# Reading the interface between a minibinder and a glyoxalase

The starting design is a helical minibinder of 90 residues, and modelling leaves it uncertain how it sits on its target, a glyoxalase from Alphaproteobacteria.

Target sequence: MRSPPASRVSAIIPCTDIDAAERWWNGLGFFGPAGENPTDYRILSDADGATIHLQPAIAGWLVAGRNPFGVYLSTARVDRLAEAAGNAILGAVKAPRHTEWGMYEFALNGPDDLLVRIGWPSRLLHDEGDDAAQAGMDDISG

Starting binder sequence: GYTPKEIKKIVLKEQKDLKNDPDKALEGASNAYTRAQYYAEEFLAKSEKAEGDEEKKKEVLKDFLEKAKKAYVNGGGDEKEFEKVIKLLQ

Predicted starting complex, target first:
């Protein structure tokens, strides 16, 4: 029996350099439709249908170096994306970690200082009782 | 001089005070604090690996303070205020 369609939300992300932003998101598996020419408004999706929109930032939309917004990508491919991200992963451990808030996750600096977090519920992916990553994250949760 | 753990504590206190400032909540101070915590974790690990190499320790500290300053300013902090922290620690 098929699950019913679910509502979805897509972030519309202002970018100071939309081409650089698209290349960054391509590294996480987000691509535009095949065969379309680049435009000033880009809709990128991953293989599971997660979707973001990119648009150019207009003067005053982004204060230089400041971005209060974050994006959380919930994906079962968290380990695969962590391998692709490699040394770009924030923190000393360059891998996802189980957190005290129940997510197995990692973080990246996205374009324009967007904080991008990528994770999956620990109970759905890694129910092994390993607390090493959570111990390293205690200060962050605090 | 300060130990790496003392440096972490001083820097993260500055960033946490920014996060808790009601005038700065809309300028990304929470995200900035999260970034600073990651940078401090990396700093401690790199400082341990640099033990016994004074030039590497200086490089590791400089890198951390630069990243922490960027996070502080990105969270709405005044760069001149963070420069006082850098002067204290160097």
């Amino acid at each position: 029996m098929r699950s019913p369609p679910a509502s979805r939300v897509s972030a519309i992300i202002p970018c100071t350099d939309i081409d650089a932003a698209e290349r960054w998101w391509n590294g996480l598996g987000f691509f535009g439709p095949a065969g379309e020419n680049p435009t000033d408004y880009r809709i990128l999706s991953d293989a599971d249908g997660a979707t973001i929109h990119l648009q150019p930032a207009i003067a005053g939309w982004l204060v230089a170096g400041r971005n209060p917004f974050g994006v959380y990508l919930s994906t079962a491919r968290v380990d695969r994306l962590a391998e692709a991200a490699g040394n770009a992963i924030l923190g000393a451990v360059k891998a996802p970690r189980h957190t005290e808030w129940g997510m197995y996750e990692f973080a990246l600096n996205g374009p324009d200082d967007l904080l991008v977090r990528i994770g999956w519920p620990s109970r759905l992916l890694h129910d092994e009782g390993d607390d090493a990553a959570q111990a390293g994250m205690d200060d962050i949760s605090g | 001089g300060y130990t790496p753990k003392e440096i972490k504590k001083i820097v993260l206190k500055e960033q946490k005070d920014l996060k808790n400032d009601p005038d700065k909540a809309l300028e990304g101070a929470s995200n900035a604090y999260t970034r600073a915590q990651y940078y401090a974790e990396e700093f401690l690990a790199k400082s341990e690996k640099a033990e016994g190499d004074e030039e590497k320790k200086k490089e590791v500290l400089k890198d951390f303070l630069e990243k922490a300053k960027k996070a502080y300013v990105n969270g709405g902090g005044d760069e001149k205020e963070f420069e006082k922290v850098i002067k204290l620690l160097q």

All structures here are computed, so read every effect on binding as a prediction rather than a measurement. Each variant is made from, and compared with, the best design so far, called the baseline. Edits are always to the binder.

## Proline in place of Glu27

With proline at this loop position, the binder is predicted to hold the target much more firmly. It now takes up a definite position, with Pro27 against target Pro68. Proline restricts the backbone and offers a small nonpolar ring, so it may both steady the loop and suit this patch better than a charged glutamate. This variant becomes the baseline.

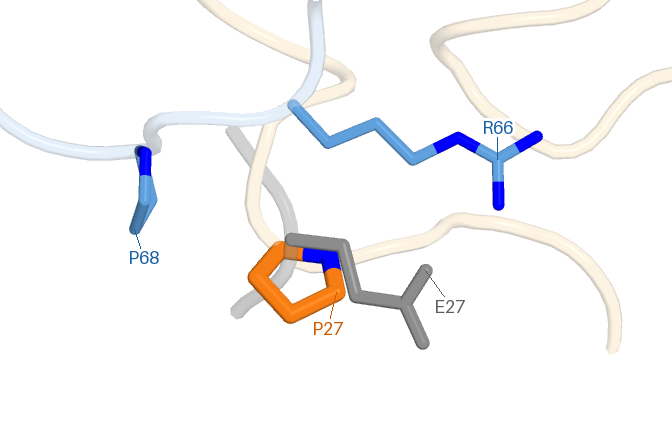
Proline in place of Glu27 near target Arg66 and Pro68, with the old side chain gray, the new one orange and target residues blue. In every panel, a dashed line is a polar contact in that particular model; the text goes by what most predictions agree on, which may be fewer bonds.

## Alanine in place of Arg35

Against the baseline, alanine here gives far worse predicted binding. Arg35, on helix 2, hydrogen-bonds to target Asn109 and the backbone of target Asp113. Alanine has neither the reach nor the polar groups to do so, which probably explains why the binder loses its clear placement. Arg35 stays.

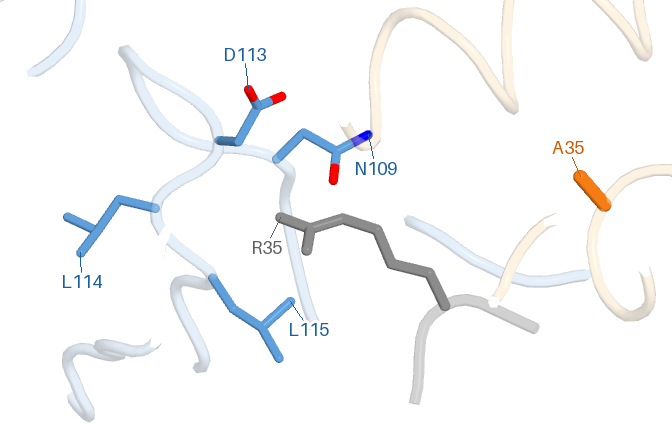
Alanine in place of Arg35, laid onto the baseline's pose, with target Asn109, Asp113, Leu114 and Leu115.

## Glutamate in place of Gln37 and glutamine in place of Val73

Following these edits, the modelled complex is more stable. Position 37 makes no lasting contact with the target before or after. Position 73, on helix 3, bonds to target Arg66 through its own backbone with either side chain. The contacts therefore do not explain the gain, and neither edit can be credited alone. Both carry forward.

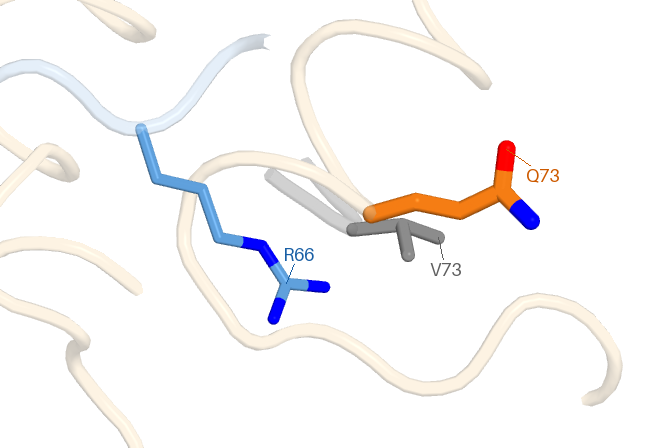
Glutamine in place of Val73, with target Arg66.

## Asparagine in place of Glu42 and histidine in place of Asn74

With this pair, predicted affinity falls sharply. In the baseline, Glu42 rests on target Gly91, hydrogen-bonds to its backbone and forms a salt bridge with target Lys94, while Asn74 lies against target Gly65. The variant cannot be placed reliably. Losing the negative charge is a plausible cause, but the bulkier histidine may contribute. Neither edit is kept.

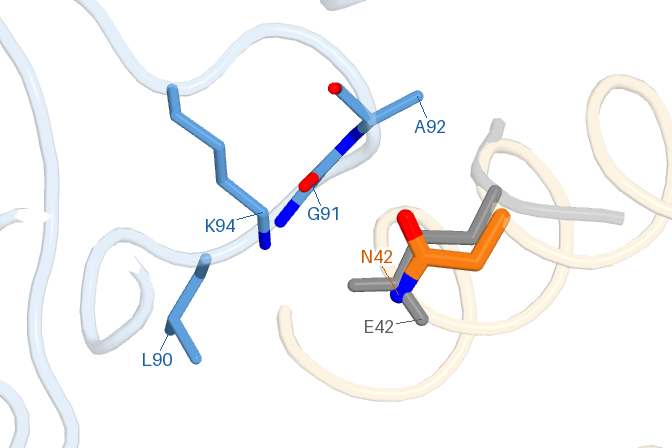
Asparagine in place of Glu42, with target Leu90, Gly91, Ala92 and Lys94.

## Phenylalanine in place of Thr34

This edit seems to hurt predicted binding badly. Thr34 touches target Leu115, and phenylalanine reaches target Ala107 and Arg117 as well. Binder Asn31 even gains a hydrogen bond to the backbone of target Pro68, and binder Arg35 gains contact with target Leu115. These additions do not explain the loss, though the ring may be too bulky to sit comfortably. More contact need not mean a better fit, and Thr34 stays.

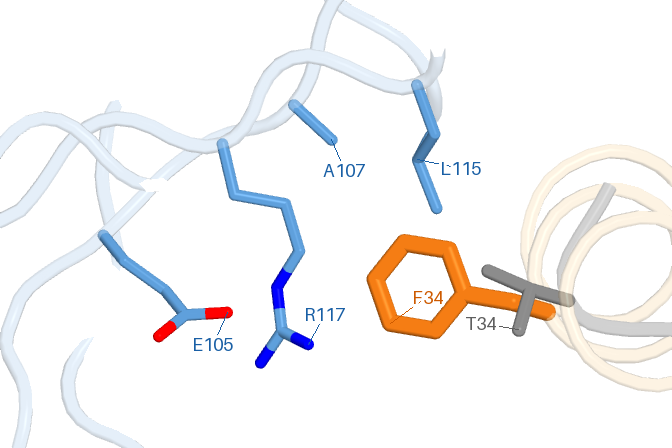
Phenylalanine in place of Thr34, with target Glu105, Ala107, Leu115 and Arg117.

## Leucine in place of Asn31 and histidine in place of Asn74

With these edits, the binder is expected to grip the target far less firmly. Asn31 hydrogen-bonds to the target backbone at Asn67 and Phe69 and leans on target Leu115. Leucine is similar in size, but its side chain cannot hydrogen-bond, and no dependable arrangement emerges. Histidine at 74 again clouds the attribution. The baseline stands.

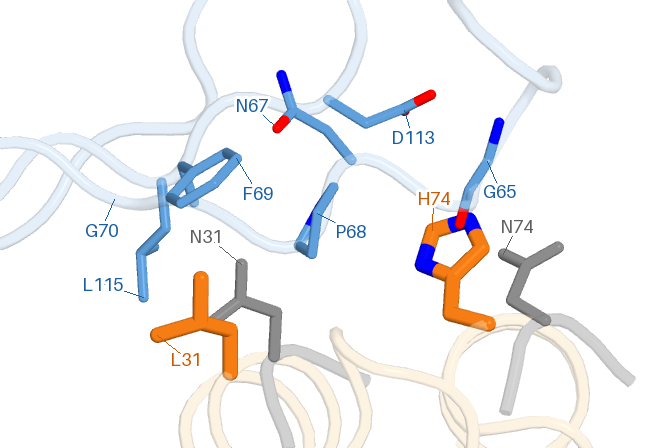
Leucine in place of Asn31 and histidine in place of Asn74, with target residues including Gly65, Asn67, Phe69 and Leu115.

## Glutamate in place of Arg35 and glutamine in place of Tyr38

Compared with the baseline, this variant is predicted to bind far worse. Tyr38 normally covers target Leu90, Gly91 and Ala107, a largely nonpolar patch that glutamine probably suits poorly. Glutamate at 35 reverses the charge and removes the hydrogen-bond donors facing target Asn109 and Asp113. Either could account for the binder's now uncertain position, and both are dropped.

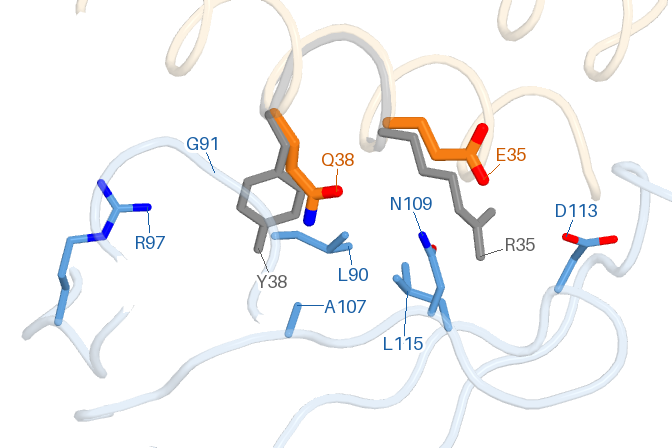
Glutamine in place of Tyr38 and glutamate in place of Arg35, laid onto the baseline's pose, with target residues including Leu90, Ala107, Asn109 and Asp113.

## Aspartate in place of Glu42

Following this edit, the computed complex is less stable. Aspartate keeps the charge but is one methylene shorter. It still touches target Gly91, but its hydrogen bond moves to the backbone of target Ala92, and the salt bridge to target Lys94 disappears. The charge apparently needs enough reach to be useful, so Glu42 remains.

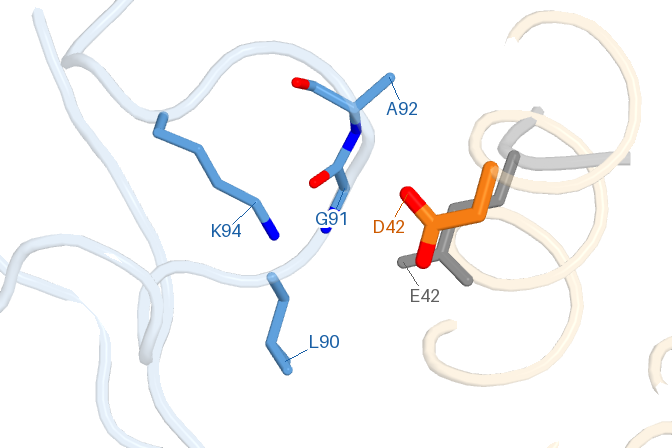
Aspartate in place of Glu42, with target Leu90, Gly91, Ala92 and Lys94.

## Glutamine in place of Tyr38

With this edit alone, predicted affinity drops steeply. Even with Arg35 intact, the binder finds no settled position once the ring over target Leu90, Gly91 and Ala107 is gone. Glycine leaves the backbone exposed, and a flat aromatic face probably covers that surface better than a flexible polar amide. Tyr38 is retained.

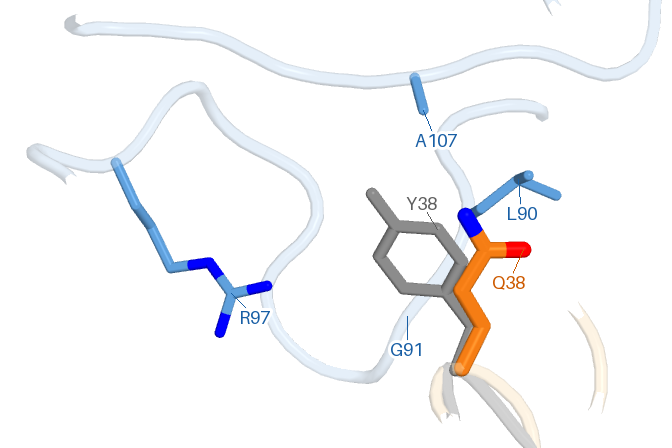
Glutamine in place of Tyr38, laid onto the baseline's pose, with target Leu90, Gly91, Arg97 and Ala107.

## Lysine in place of Arg35 and aspartate in place of Glu42

These charge-preserving edits appear to do great harm to predicted binding. Lysine keeps the hydrogen bonds to target Asn109 and the backbone of target Asp113, but Asp42 only grazes target Gly91 and Ala92, with no salt bridge. The loss is larger than with aspartate alone, suggesting that lysine is an imperfect substitute for arginine, at least in this pairing. Neither is adopted.

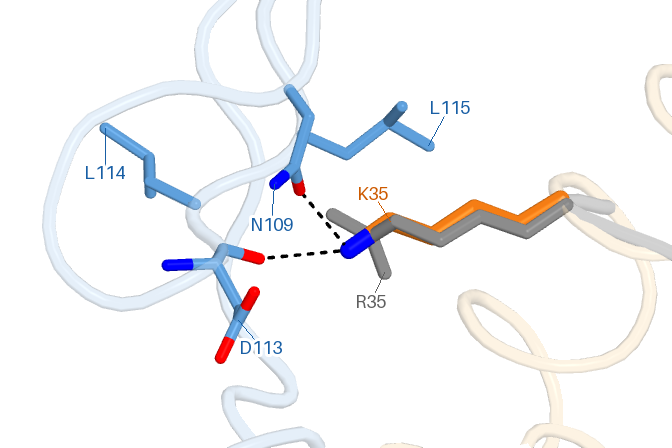
Lysine in place of Arg35, with target Asn109, Asp113, Leu114 and Leu115.

## Leucine in place of Arg35 and valine in place of Glu42

With these edits, the modelled binder holds the target much less firmly. Nonpolar side chains cannot reproduce the hydrogen bonds to target Asn109, Asp113 and Gly91, or the salt bridge to target Lys94. The binder's placement becomes unclear, suggesting that hydrophobic surface is no substitute for these polar pairings. The baseline is unchanged.

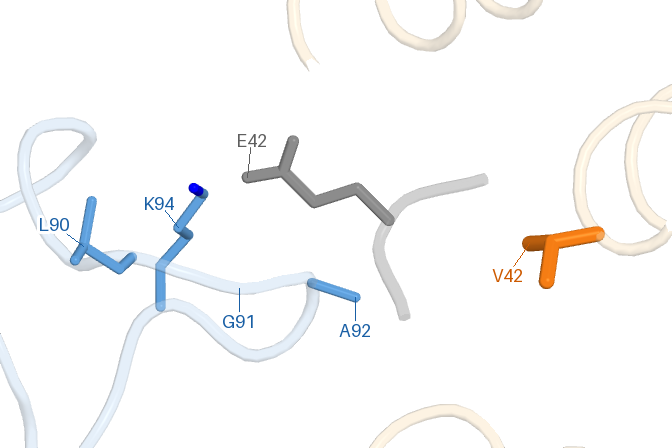
Valine in place of Glu42, laid onto the baseline's pose, with target Leu90, Gly91, Ala92 and Lys94.

## Isoleucine in place of Glu41 and arginine in place of Gln73

Set beside the baseline, this pair is predicted to be far worse. Glu41 lies along target Gly91 and Ala92, bonds to the latter's backbone and forms a salt bridge with target Arg97. Isoleucine removes that charge, while arginine at 73 adds a positive one near target Arg66. The variant has no well-defined docking, and either edit could be responsible. Both are discarded.

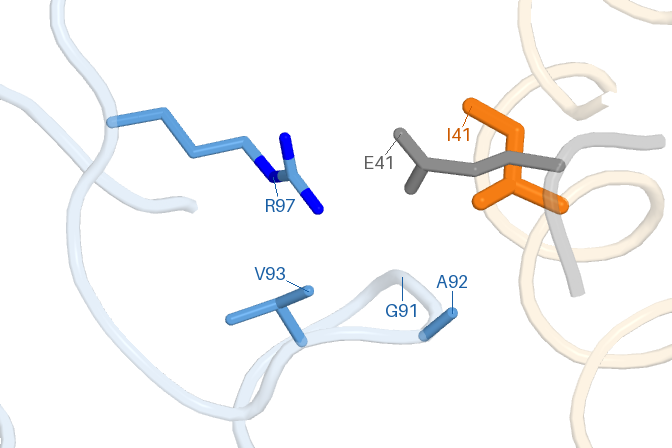
Isoleucine in place of Glu41, with target Gly91, Ala92, Val93 and Arg97.

## Leucine in place of Tyr38

Following this edit, the complex is predicted to be far less stable. Leucine still meets target Leu90 and Gly91 but no longer reaches target Ala107. Its neighbours suffer too: binder Glu41 loses its packing and hydrogen bond with target Ala92, and binder Glu42 its hydrogen bond to target Gly91. The tyrosine, which stays, may help seat this whole stretch of helix.

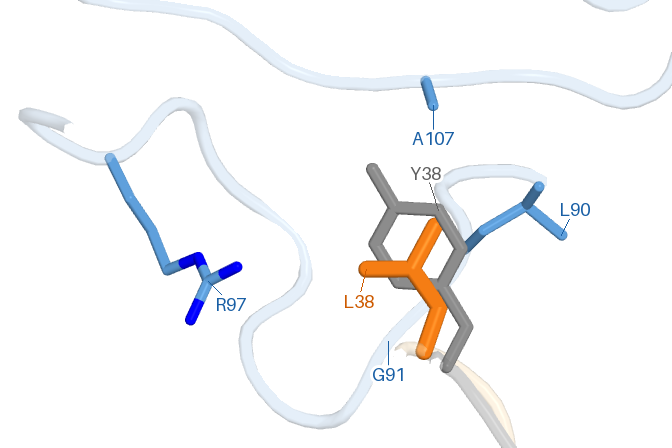
Leucine in place of Tyr38, with target Leu90, Gly91, Arg97 and Ala107.

## Leucine in place of Ala71 and threonine in place of Gly75

These helix 3 edits seem to help predicted binding. Neither original residue has a persistent target contact. Leu71 has none either, and Thr75 only brushes target Gly65. Elsewhere, binder Arg35 gains a hydrogen bond to the backbone of target Leu114 and contact with target Leu115, while the backbone of binder Gln73 lets go of target Arg66. The benefit may come from a small shift in seating, and cannot be assigned to either edit. Both enter the baseline.

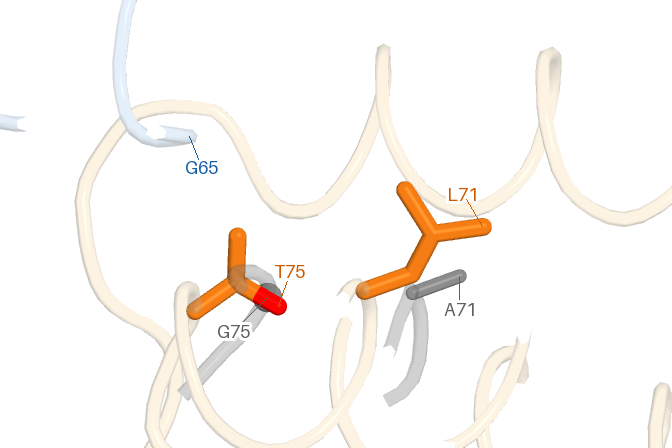
Threonine in place of Gly75 and leucine in place of Ala71, with target Gly65.

## Histidine in place of Asn31 and threonine in place of Asn74

With this pair, the binder is predicted to hold the target less firmly. Like Asn74 in the new baseline, Thr74 touches target Gly65 and bonds through its backbone to target Arg66. His31 keeps the bond to target Asn67 but trades the one to target Phe69 for packing against that residue and target Pro68. Binder Arg35 also loses its recently gained contacts. This hints at a poorer fit around position 31, though the edits are not separated. Neither is kept.

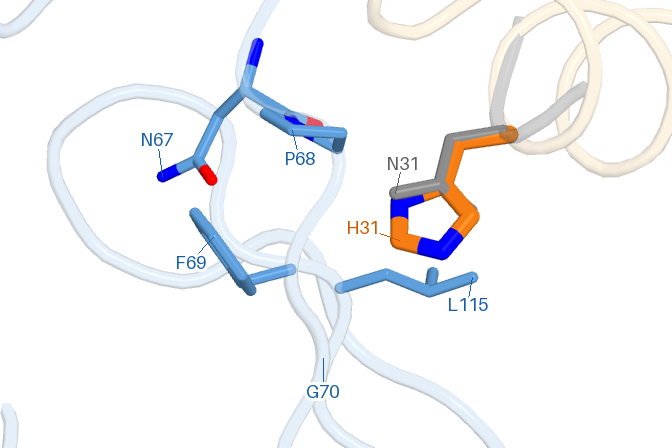
Histidine in place of Asn31, with target Asn67, Pro68, Phe69, Gly70 and Leu115.

## Tryptophan in place of Pro27

With tryptophan in the loop, computed affinity falls. In this baseline, Pro27 only skims target Gly65, Arg66 and Pro68, whereas tryptophan rests against Pro68. Since fuller contact brings no benefit, proline's value may lie mainly in shaping the binder's loop. Pro27 stays.

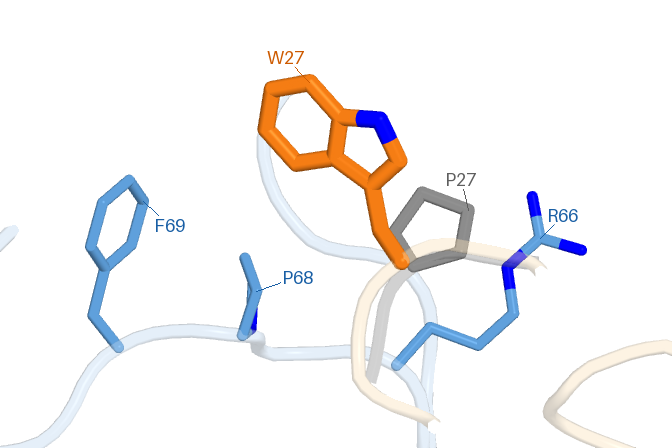
Tryptophan in place of Pro27, with target Arg66, Pro68 and Phe69.

## Arginine in place of Glu41 and methionine in place of Asn74

Relative to the baseline, predicted binding is far worse. Arginine puts a positive charge where Glu41 pairs with target Arg97, probably turning attraction into repulsion. Methionine brings a longer, nonpolar side chain beside target Gly65 and may add to the damage. No convincing bound arrangement results, and both edits are set aside.

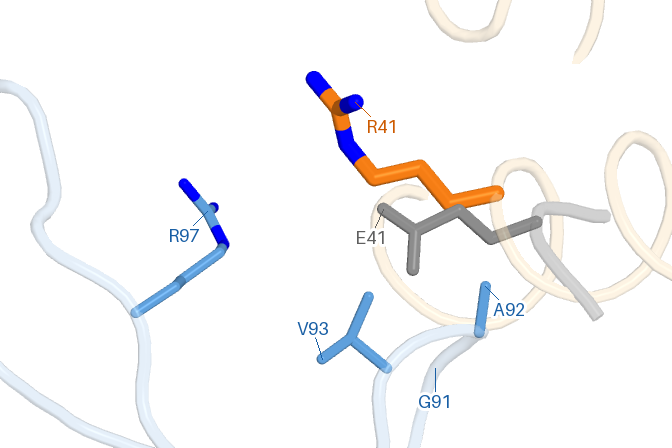
Arginine in place of Glu41, with target Gly91, Ala92, Val93 and Arg97.

## Methionine in place of Thr34

This edit seems to hurt modelled binding. Methionine touches target Leu115 just as threonine does, so the contacts offer no explanation. Together with the phenylalanine result, it suggests that a compact side chain fits here better than a large hydrophobic one. Thr34 is retained.

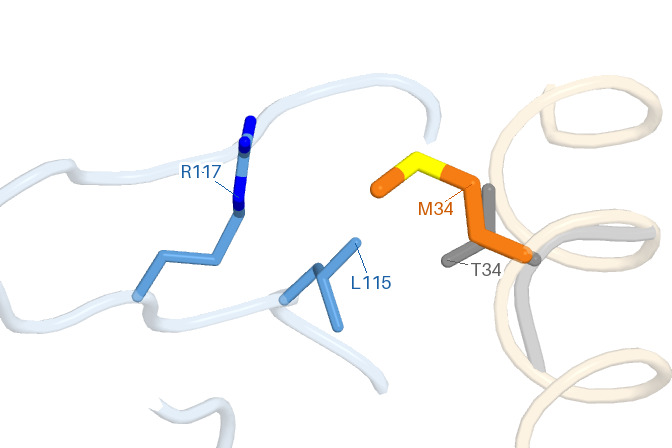
Methionine in place of Thr34, with target Leu115 and Arg117.

## The resulting design

The best design of the series carries Pro27, Glu37, Leu71, Gln73 and Thr75. It is predicted to bind far better than the starting design, with a well-defined interface.

Final binder sequence: GYTPKEIKKIVLKEQKDLKNDPDKALPGASNAYTRAEYYAEEFLAKSEKAEGDEEKKKEVLKDFLEKAKKLYQNTGGDEKEFEKVIKLLQ

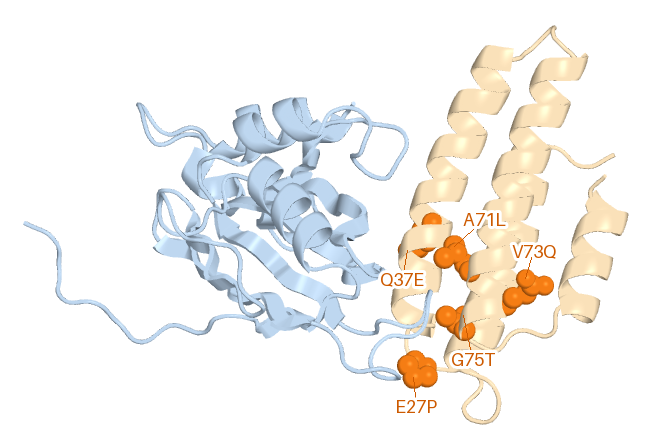
The whole final complex, with the target pale blue, the binder pale orange and side chains that differ from the start as orange spheres.

## What this target wants from a binder

The predictions favor an interface carried by helix 2, with an aromatic residue between polar anchors. Tyr38 covers target Leu90, Gly91 and Ala107, and neither leucine nor glutamine can replace it. On one side, Arg35 supplies long-reaching hydrogen-bond donors to target Asn109 and the backbone of target Asp113 and Leu114, and Asn31 offers a small amide to the backbone of target Asn67 and Phe69. On the other, Glu41 and Glu42 pair with target Arg97 and Lys94, respectively. The case for Asn31 and Glu41 rests on paired edits, as does that for Asn74 beside target Gly65. Binder Tyr39 bonds to target Asn109 and binder Leu26 touches target Arg66, but neither is tested.

Around this core, the predictions favor proline at 27 and the pairs Glu37 with Gln73 and Leu71 with Thr75, although these residues touch the target little. They argue against bulk at 34, removing arginine from 35, losing the ring at 38 and shortening the acid at 42. Less directly, they also argue against giving up the negative charge at 41 or 42.